# Reading an antibody interface on a DUF7344 protein

The surface this antibody Fv covers is a charged, largely helical patch with neighbouring strands. It belongs to the target, a DUF7344 domain-containing protein from Natrialba, whose sequence here may be a single domain. All structures and binding outcomes below come from computational prediction rather than measurement.

Target: MDNWEGMFLDSVYDMLSETRCRYVLYHLNEVEETTVKELARVVTRREQDKPDEDNVTISLIHDHLPRLAGVGVIDYERANGTVETTDRFDPARETIERSKRTELEGGSSSTELTENR

Starting design: VH: DVQLQESGPSLVKPSQTLSLTCSVTGDSVGKGGWSWIRKFPGNRLEYMGYVDYFGDTIYNPSLKSRISITRDTSKNQYYLDLNSVTTEDTATYYCANLNLRYWGQGTLVTVSA VL: DIVLTQSPATLSVTPGNSVSLSCRASQSVDISLHWYQQKSHESPRLLIKFASKLASGIPSRFSGSGSGTDFTLSINSVETEDFGMYFCQQSDEEPRTFGGGTKLEIK

Computed backbone of the complex, before any changes:
């Protein structure tokens, strides 16, 4: 097994270490294709401090989406603002799902989990 | 593959609450987002709202005070409640996943005295 | 709410001919415009995503174009199984909205 797979896994954990990247990845795991505008709405609604949606959009365009695309897990078409998962996203899905379950159930940064929150 | 099936009453009286269930197989209700859509007589479609992965809801403002979408992960179901119905709520109701790739078969609900 | 106006309301066509269906948005939806087919007694079926991307399993005689406010669904060489209702849908802003539909029928 070559070193590329180890570097890829490191990149996956690096992406998951950032709250905004996590919410982007969680949404993409659900829908597989989306837009920067939809991602900004999702992130803004989800983050605790209720950030300004325009500022979220700027950070997605200039920071988070280019970095995720650089890892190869998404295709980001800046001209039309589309984002879709790649085949390289698939090996990361189980790790993303575990992170999602932990974040939803972890307690300290989220509300207590019940069926109807 | 993911399958969705609506169930509930086919006839509801005005002023009552319309309650529908969507049963999901092939995926976990807790892992994704889930929608309700309705089609009125005359082929007009309305996106009613959805519940997302975290359990947060987004509702069409035209329905905001009347609509509730909830889920039960232990039964792998999600629900629509629409209160204070009128004859104008007569429609075929569909459940679907968030990106509208998978749809239920639809259930006709008639609101009549 | 973003209003999507579809035209014509009804389109009669002889199988083998080509048609174009129009969807016009009341404000820009960029490319967040999707097309669905609904045949009698069936649930809607996704045809085109994001203005121009063909959905999985959809025949290549279907295509979509446009951005902003004006969108077109084209069907080259209409087949008998293509008759039914066609709806556009926008996901650019909440609430998500549908167009009023175009009925495609045999001439």
């Amino acid at each position: 097994m070559d070193n590329w797979e180890g570097m890829f896994l490191d990149s996956v954990y690096d992406m998951l270490s950032e709250t905004r990247c996590r919410y982007v990845l969680y949404h993409l795991n659900e829908v597989e294709e989306t837009t920067v505008k939809e991602l900004a709405r999702v992130v803004t609604r989800r983050e605790q401090d209720k950030p300004d949606e325009d500022n979220v959009t700027i950070s997605l365009i200039h920071d988070h989406l280019p970095r995720l695309a650089g890892v190869g897990v998404i295709d980001y078409e800046r001209a039309n603002g589309t984002v879709e998962t790649t085949d390289r996203f698939d090996p990361a899905r189980e790790t993303i799902e575990r992170s999602k379950r932990t974040e939803l159930e972890g307690g300290s940064s989220s509300t207590e989990l019940t069926e109807n929150r | 593959d993911v399958q969705l099936q609506e169930s509930g009453p086919s006839l509801v009286k005005p002023s009552q609450t319309l309650s529908l269930t969507c049963s999901v197989t092939g995926d976990s209700v807790g892992k994704g987002g889930w929608s309700w859509i309705r089609k009125f007589p005359g082929n007009r479609l309305e996106y009613m709202g959805y519940v997302d992965y975290f359990g947060d809801t987004i509702y069409n403002p035209s329905l905001k005070s009347r609509i509730s979408i909830t889920r039960d992960t232990s039964k792998n179901q999600y629900y629509l409640d629409l209160n204070s119905v009128t004859t104008e709520d007569t429609a075929t109701y569909y459940c679907a996943n968030l990106n509208l790739r998978y749809w239920g078969q639809g259930t006709l609900v008639t609101v009549s005295a | 709410d973003i209003v999507l106006t579809q035209s014509p309301a009804t389109l009669s066509v002889t199988p083998g001919n080509s048609v174009s269906l129009s969807c016009r948005a009341s404000q820009s939806v960029d490319i967040s415009l999707h097309w669905y087919q609904q045949k009698s007694h069936e649930s809607p079926r996704l045809l085109i995503k994001f203005a121009s991307k063909l959905a999985s399993g959809i025949p290549s005689r279907f295509s979509g174009s446009g951005s902003g406010t004006d969108f077109t669904l084209s069907i080259n060489s209409v087949e008998t199984e293509d008759f039914g209702m066609y709806f556009c849908q926008q996901s650019d802003e909440e609430p998500r909205t549908f167009g009023g539909g175009t009925k495609l029928e045999i001439k």

Numbering runs sequentially along each chain and follows no antibody scheme. Binder residues are marked heavy or light; unmarked residues are the target's. The heavy chain meets the helices around Tyr26, Glu30, Arg45 and Lys100, while the light chain covers strand residues near Glu33 and Thr82 and the helical Lys37, Glu38 and Arg41. Each variant is built on, and compared with, the best design so far, called the incumbent.

## 1. Heavy D52T, light F50W, light E94L

Heavy Asp52 (CDR-H2) forms a salt bridge with Arg45, light Phe50 (CDR-L2) lies across Glu33, Thr34 and Thr35, and light Glu94 (CDR-L3) grazes Arg41. What binding outcome is expected?

Prediction: Likely comparable, so the incumbent stays. The pose shifts, with heavy Thr52 meeting Glu30 and light Leu94 meeting Arg117. Light Trp50 keeps the strand contacts and adds Thr82, suggesting room for a larger ring.

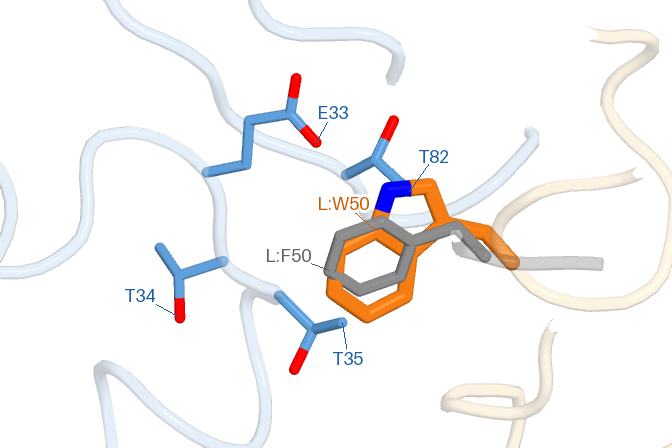
Light F50W beside Glu33, Thr34, Thr35 and Thr82, with the old side chain gray, the new one orange and target residues blue. Dashes in these pictures mark polar contacts in a single prediction; the text counts only contacts that most of the models share.

## 2. Light F50M, S91T and D92T

Light Phe50 covers the strand. In CDR-L3, the backbones of light Ser91 and Asp92 hydrogen-bond to Arg41, and the latter's side chain pairs with Lys37. Keep or toss?

Prediction: Toss; modelled binding worsens. Both backbone bonds survive, but light Met50 retains only Thr34 and light Thr92 loses Lys37. Giving up a flat ring, a charge pair or both probably explains the decline.

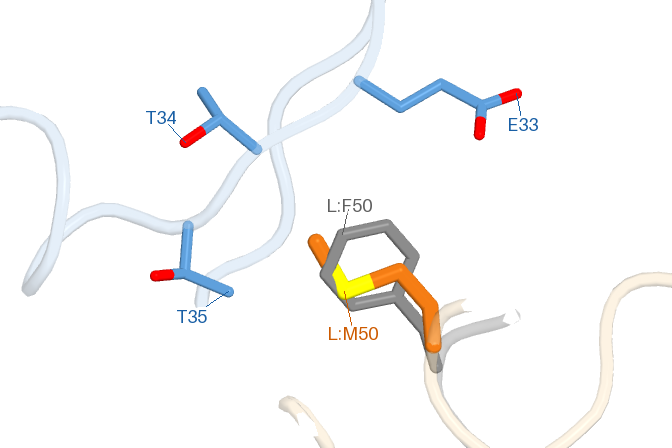
Light F50M with Glu33, Thr34 and Thr35.

## 3. Heavy F54Q, light D92K

Heavy Phe54 (CDR-H2) nestles among Tyr23, Tyr26, Arg46 and Leu104, and light Asp92 pairs with Lys37. Is this an improvement or a regression?

Prediction: A large regression, with no reliable placement of the binder. A polar amide may suit that largely nonpolar pocket poorly, and light Lys92 would face a like charge. Either could be responsible.

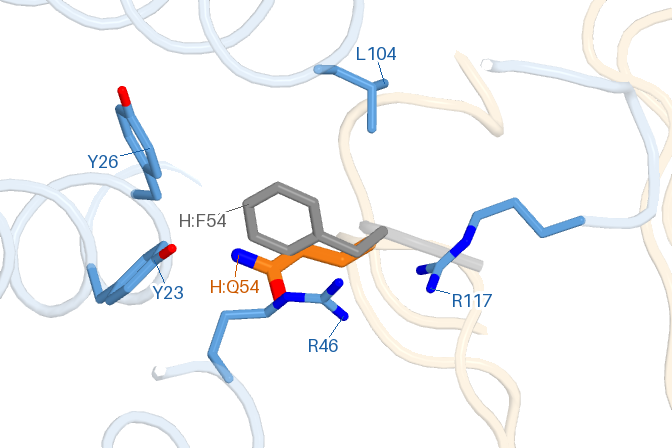
Heavy F54Q, laid onto the earlier design's pose, with Tyr23, Tyr26, Arg46 and Leu104.

## 4. Heavy Y53F, light S32D, light K53R

Heavy Tyr53 (CDR-H2) rests on Lys100, light Ser32 (CDR-L1) brushes Thr35, and light Lys53 (CDR-L2) pairs with Glu84. Would these mutations tighten or loosen the grip?

Prediction: Loosen it greatly. In a shifted pose, heavy Phe53 meets His27, Glu30 and Val31, light Arg53 adds salt bridges to Glu33 and Glu77, and heavy Leu98 loses Val31. Light Asp32 still only brushes Thr35, and may be unwelcome near an acidic strand. The contacts leave the size of the drop unexplained.

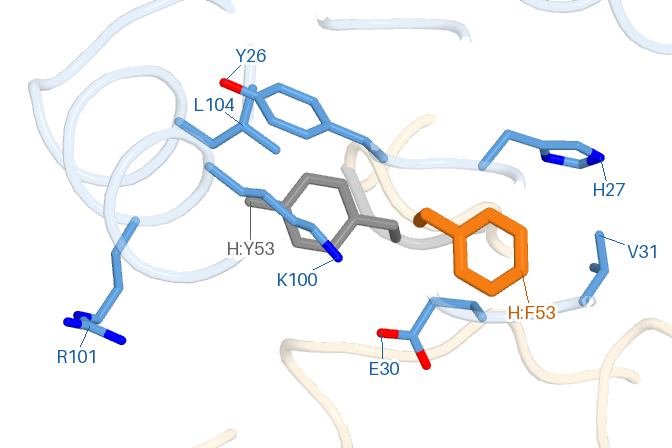
Heavy Y53F with Tyr26, His27, Glu30, Val31 and Lys100.

## 5. Heavy D52E, light I31A

Heavy Asp52 pairs with Arg45, while light Ile31 (CDR-L1) leans on Asn80 and Thr82. How should binding compare?

Prediction: Likely about the same, and the incumbent stays. Heavy Glu52 finds no lasting partner and light Ala31 only skims Thr82, so neither original contact seems essential.

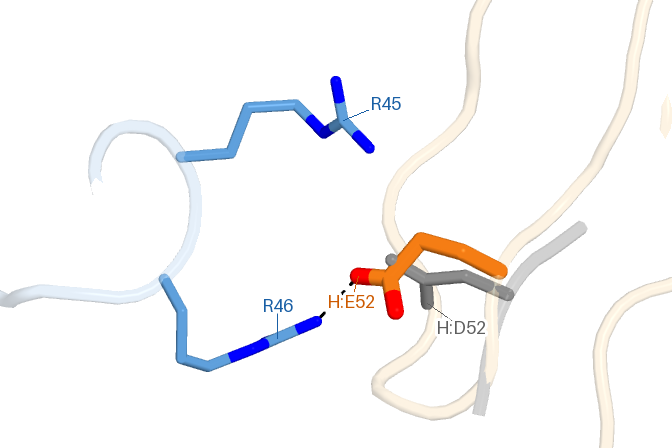
Heavy D52E with Arg45 and Arg46.

## 6. Heavy G32T, heavy I58T, light I31T

Heavy Gly32 (CDR-H1) scarcely reaches Glu30, heavy Ile58 (CDR-H2) lies against Arg45, and light Ile31 against Asn80 and Thr82. Are the threonines worth keeping?

Prediction: No; expected binding worsens. Heavy Thr32 meets Glu30, heavy Thr58 hydrogen-bonds to Arg45, and light Thr31 makes only faint contact. Since alanine is tolerated at light 31, lost bulk there is an unlikely explanation. Crowding at heavy 32 or lost nonpolar packing at heavy 58 may matter more.

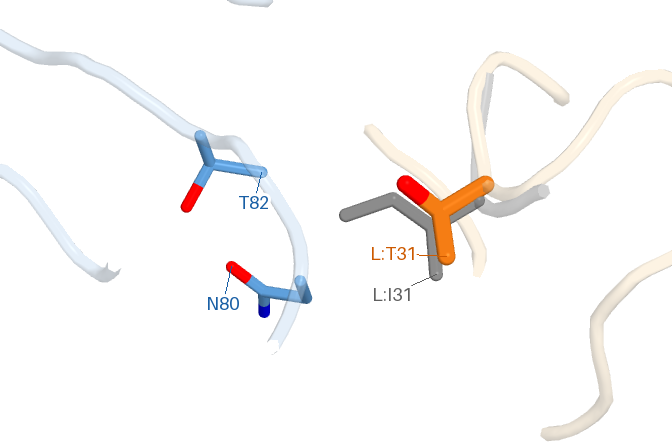
Light I31T with Asn80 and Thr82.

## 7. Heavy K31R and D56Y

Heavy Lys31 (CDR-H1) hovers at the edge of Glu97 and Lys100, and heavy Asp56 (CDR-H2) pairs with Arg46. Does binding improve or regress?

Prediction: It improves, and this variant becomes the incumbent. Heavy Arg31 forms a salt bridge with Glu97 and a backbone hydrogen bond to Lys100. Heavy Tyr56 trades the charge pair for packing on Arg45, and heavy Tyr53 gains Tyr26. Arginine's reach plausibly helps, though neither mutation is tested alone.

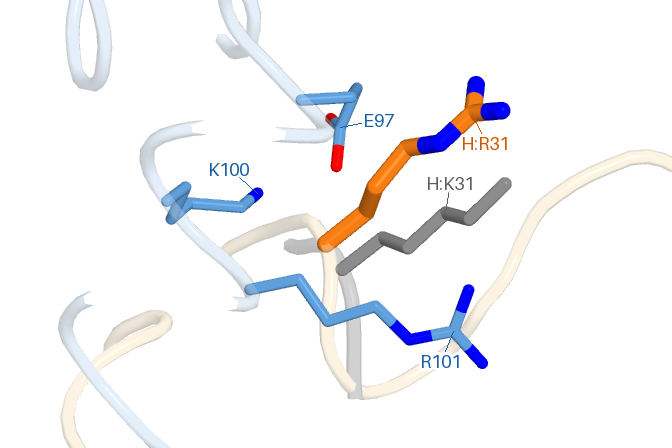
Heavy K31R with Glu97, Lys100 and Arg101.

## 8. Heavy Y53L, heavy T57R, light F50K

Heavy Tyr53 touches Tyr26 and Lys100, heavy Thr57 (CDR-H2) has no regular partner, and light Phe50 covers the strand. Is the grip tighter or looser?

Prediction: Looser. The pose moves, heavy Leu53 meets Tyr26 and Leu104, and heavy Arg57 pairs with Glu112. Light Lys50 pairs with Glu38 but keeps only Thr34 of the strand, and heavy Asn99 loses its bond to Val31. The new charge pairs apparently cannot offset the lost contacts.

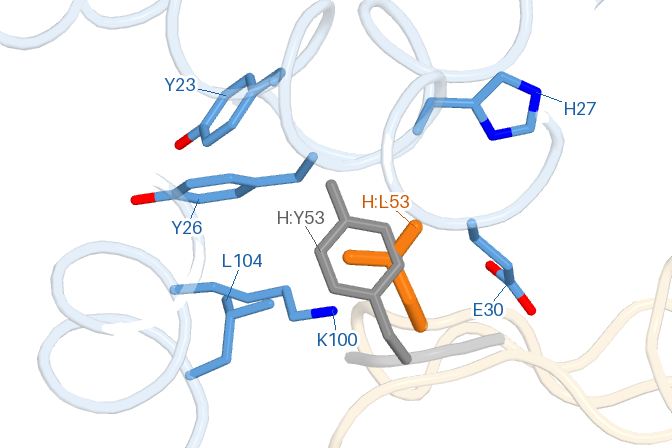
Heavy Y53L with Tyr26, Lys100 and Leu104.

## 9. Heavy Y56E, heavy N99Y, light D92Q

Heavy Tyr56 lies on Arg45, heavy Asn99 (CDR-H3) hydrogen-bonds to the Val31 backbone, and light Asp92 pairs with Lys37. What is the expected effect on binding?

Prediction: Likely severely impaired. Heavy Glu56 pairs with Arg45 and Arg46, and heavy Tyr99 bonds to His27 and Glu38, but the pose shifts. Light Gln92 touches Lys37 without a salt bridge. That loss, or a bulky ring displacing the backbone bond, may outweigh the gains.

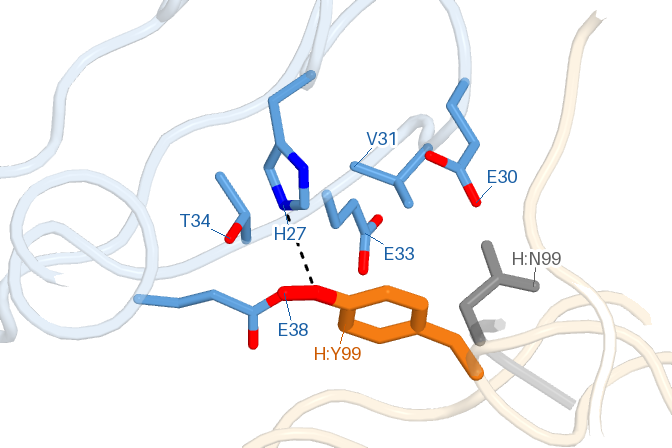
Heavy N99Y with His27, Glu30, Val31 and Glu38.

## 10. Heavy F54W, T57Y and N97R

Heavy Phe54 occupies its pocket, while heavy Thr57 and heavy Asn97 (CDR-H3) make no persistent contact. Keep or toss?

Prediction: Toss; computed binding is weaker. Heavy Trp54 adds Val42, heavy Tyr57 reaches Glu112 and Leu113, and heavy Arg97 pairs with Glu30. Yet heavy Arg31 stops packing on Glu97 and heavy Asn99 releases Val31, so the added bulk may disturb the existing fit.

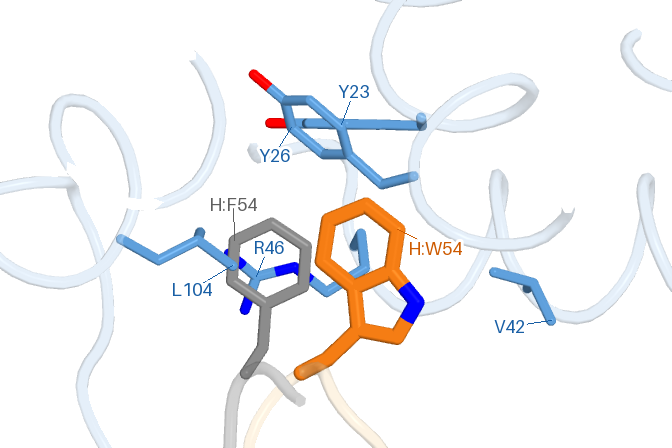
Heavy F54W with Tyr23, Tyr26, Val42, Arg46 and Leu104.

## 11. Heavy G55H, light K49E, light S91Y

Heavy Gly55 (CDR-H2) has no regular partner, framework residue light Lys49 pairs with Glu33, and light Ser91 now only grazes Arg41. Is this a step forward or back for binding?

Prediction: A step back. Heavy His55 and light Tyr91 make only glancing contacts, while light Glu49 puts a negative charge beside Glu33. Turning attraction into repulsion is the simplest likely cause.

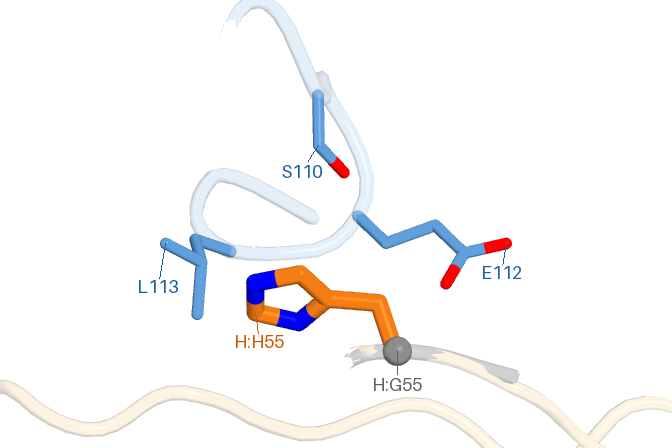
Heavy G55H with Ser110, Glu112 and Leu113.

## 12. Heavy Y56I, light K53S

Heavy Tyr56 rests on Arg45 and light Lys53 pairs with Glu84. Would the hold tighten or loosen?

Prediction: Loosen. The pose shifts, heavy Ile56 scarcely reaches Arg45 and Arg46, and light Ser53 merely brushes Glu33. Each mutation removes an interaction with little in return, so both may contribute.

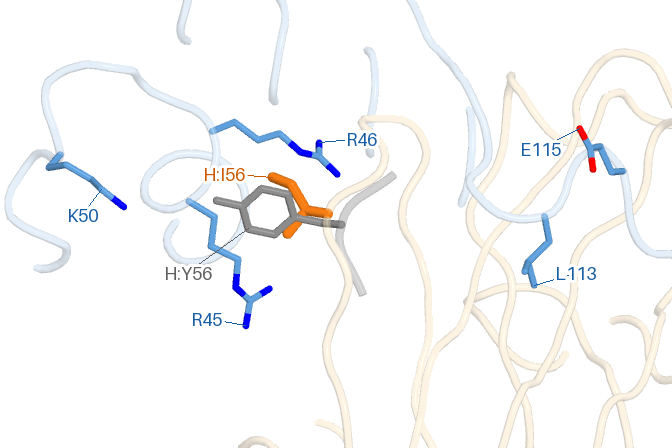
Heavy Y56I with Arg45 and Arg46.

## 13. Heavy F54L, light F50K

Heavy Phe54 sits between Tyr23, Tyr26, Arg46 and Leu104, and light Phe50 spans Glu33 to Thr35. How should this variant bind?

Prediction: Likely far worse, with no dependable pose. Variant 8 keeps a pose despite light F50K, which casts suspicion on heavy F54L. The pocket seems to need a ring, beyond mere hydrophobicity.

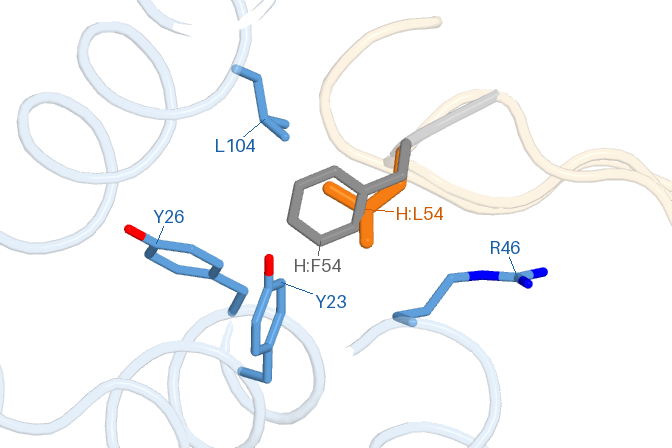
Heavy F54L with Tyr23, Tyr26, Arg46 and Leu104.

## 14. Heavy R31Y, G33R and L98Y

Heavy Arg31 engages Glu97 and Lys100, the backbone of heavy Gly33 (CDR-H1) bonds to Glu30, and heavy Leu98 (CDR-H3) touches Glu30 and Val31. Should these mutations stay or go?

Prediction: Go; modelled binding falls sharply. Heavy Tyr31 only packs on Glu97, heavy Arg33 pairs with Glu30, and heavy Tyr98 keeps Val31. The pose shifts and heavy Phe54 loses Arg46, perhaps because arginine cannot fit where glycine lets the backbone approach.

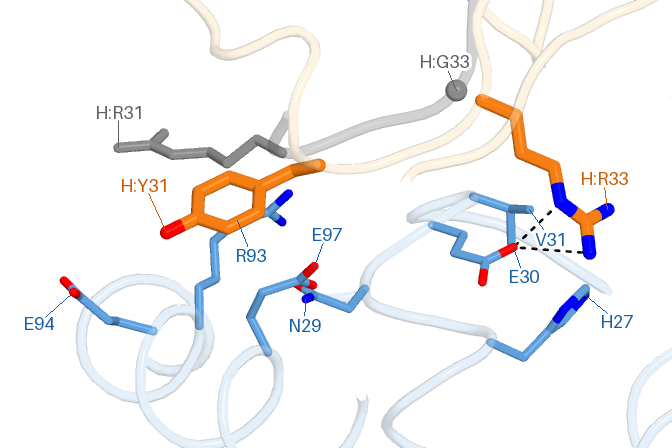
Heavy R31Y and G33R, with the old binder laid onto the new pose, beside Glu30, Val31 and Glu97.

## 15. Heavy Y53F, light I31V, light S91T

Heavy Tyr53 touches Tyr26 and Lys100, light Ile31 meets Asn80 and Thr82, and light Ser91 grazes Arg41. Improvement or regression?

Prediction: An improvement, giving a new incumbent. Without the hydroxyl, heavy Phe53 also reaches His27, Val42 and Leu104. Light Thr91 makes a backbone bond to Arg41, and light Val31 just skims Thr82. Broader packing may help, but heavy Y53F and light S91T also appear in variants 4 and 2, so any benefit seems to depend on context.

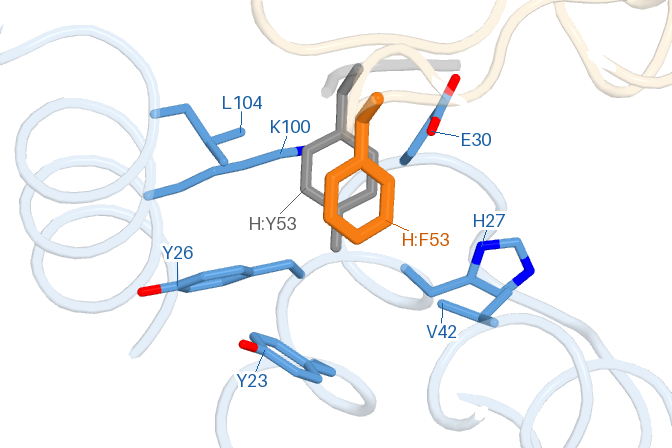
Heavy Y53F with Tyr26, His27, Val42, Lys100 and Leu104.

## 16. Heavy F53V, light S32A

Heavy Phe53 spreads over Tyr26, His27, Val42, Lys100 and Leu104, and light Ser32 brushes Thr35. Does the grip tighten or loosen?

Prediction: Neither, most likely, so the incumbent stays. Light Ala32 still brushes Thr35. In a shifted pose, heavy Val53 packs only on Glu30, while heavy Phe54 picks up Tyr26 and heavy Asp52 regains its salt bridge to Arg45. Neighbours may be compensating for the missing ring.

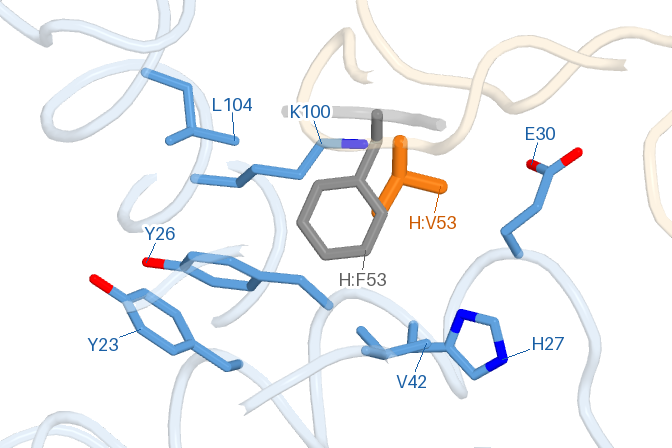
Heavy F53V with Tyr26, His27, Glu30, Val42, Lys100 and Leu104.

## 17. Heavy G30R, heavy Y50Q, light K53R

Heavy Gly30 (CDR-H1) grazes Leu104, heavy Tyr50 (CDR-H2) hydrogen-bonds to Arg45, and light Lys53 pairs with Glu84. What outcome is expected for binding?

Prediction: Likely impaired. Heavy Arg30 pairs with Glu105 but crowds the like-charged Arg101, and heavy Gln50 loses Arg45; either may hurt. As in variant 4, light Arg53 adds salt bridges to Glu33 and Glu77 without a net gain.

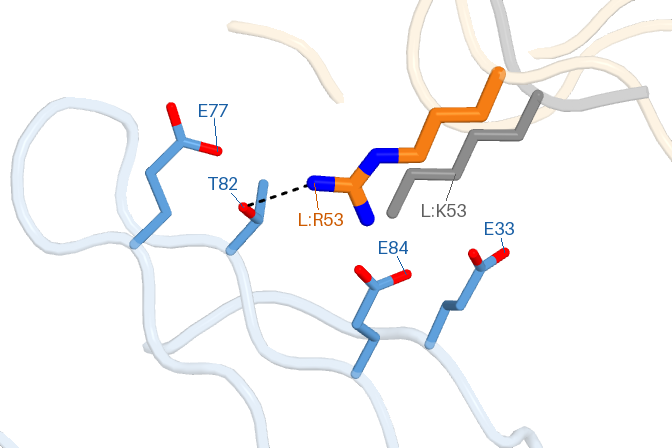
Light K53R with Glu33, Glu77, Thr82 and Glu84.

## 18. Heavy F53V, heavy Y56D, light D30S

Heavy Phe53 spans the helices from Tyr26 to Leu104, heavy Tyr56 lies on Arg45, and light Asp30 (CDR-L1) has no regular partner. Keep or toss?

Prediction: Keep; computed binding improves, making this the incumbent. Heavy Val53 touches Tyr26 and Glu30, and its backbone bonds to Lys100, as does that of heavy Gly30. Heavy Asp56 restores the Arg46 salt bridge, heavy Arg31 pairs with Glu30, and light Ser30 brushes Asn80. Since heavy F53V brings no gain in variant 16, the other mutations or the combination probably matter.

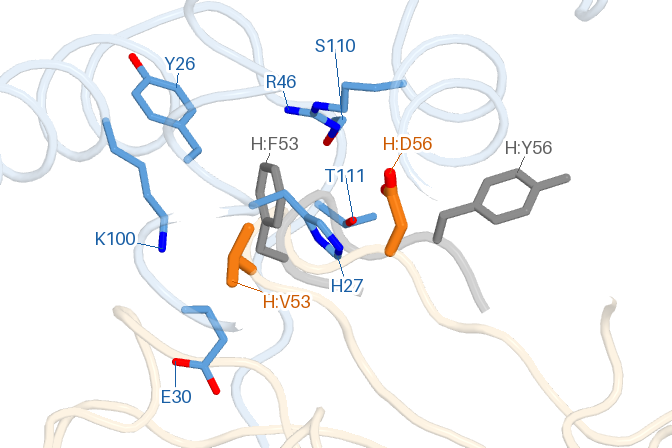
Heavy F53V and Y56D with Tyr26, Glu30, Arg46 and Lys100.

## The resulting design

Variant 18 is the best overall, with a confidently modelled interface and predicted binding far better than the start. It carries heavy K31R and Y53V and light D30S, I31V and S91T, with heavy 56 back at aspartate.

Final design: VH: DVQLQESGPSLVKPSQTLSLTCSVTGDSVGRGGWSWIRKFPGNRLEYMGYVDVFGDTIYNPSLKSRISITRDTSKNQYYLDLNSVTTEDTATYYCANLNLRYWGQGTLVTVSA VL: DIVLTQSPATLSVTPGNSVSLSCRASQSVSVSLHWYQQKSHESPRLLIKFASKLASGIPSRFSGSGSGTDFTLSINSVETEDFGMYFCQQTDEEPRTFGGGTKLEIK

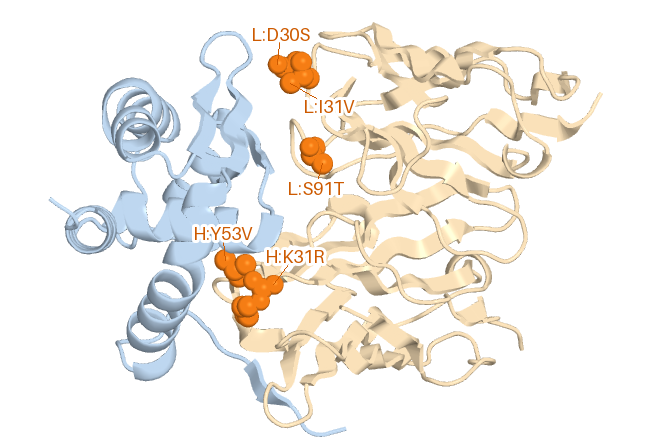
The final complex, with the target pale blue, the binder pale orange and side chains that differ from the start as orange spheres.

## What this target wants

Because mutations come in groups, each preference is an inference. The predictions favor phenylalanine at heavy 54, in the pocket lined by Tyr23, Tyr26 and Leu104, and an aromatic ring at light 50 over the Glu33 to Thr35 strand. They also favor complementary charges: arginine at heavy 31 near Glu30 and Glu97, lysines at light 49 and 53 for Glu33 and Glu84, and aspartate at light 92 for Lys37. Heavy 56 suits aspartate facing Arg46 or tyrosine on Arg45.

Around Glu30 and Val31, the predictions favor keeping heavy Gly33, Leu98 and Asn99. Heavy 52, heavy 53 and light 31 are more forgiving. Avoid losing either key ring, reversing a paired charge, or adding bulk merely to collect contacts, since extra salt bridges often accompany weaker predicted binding.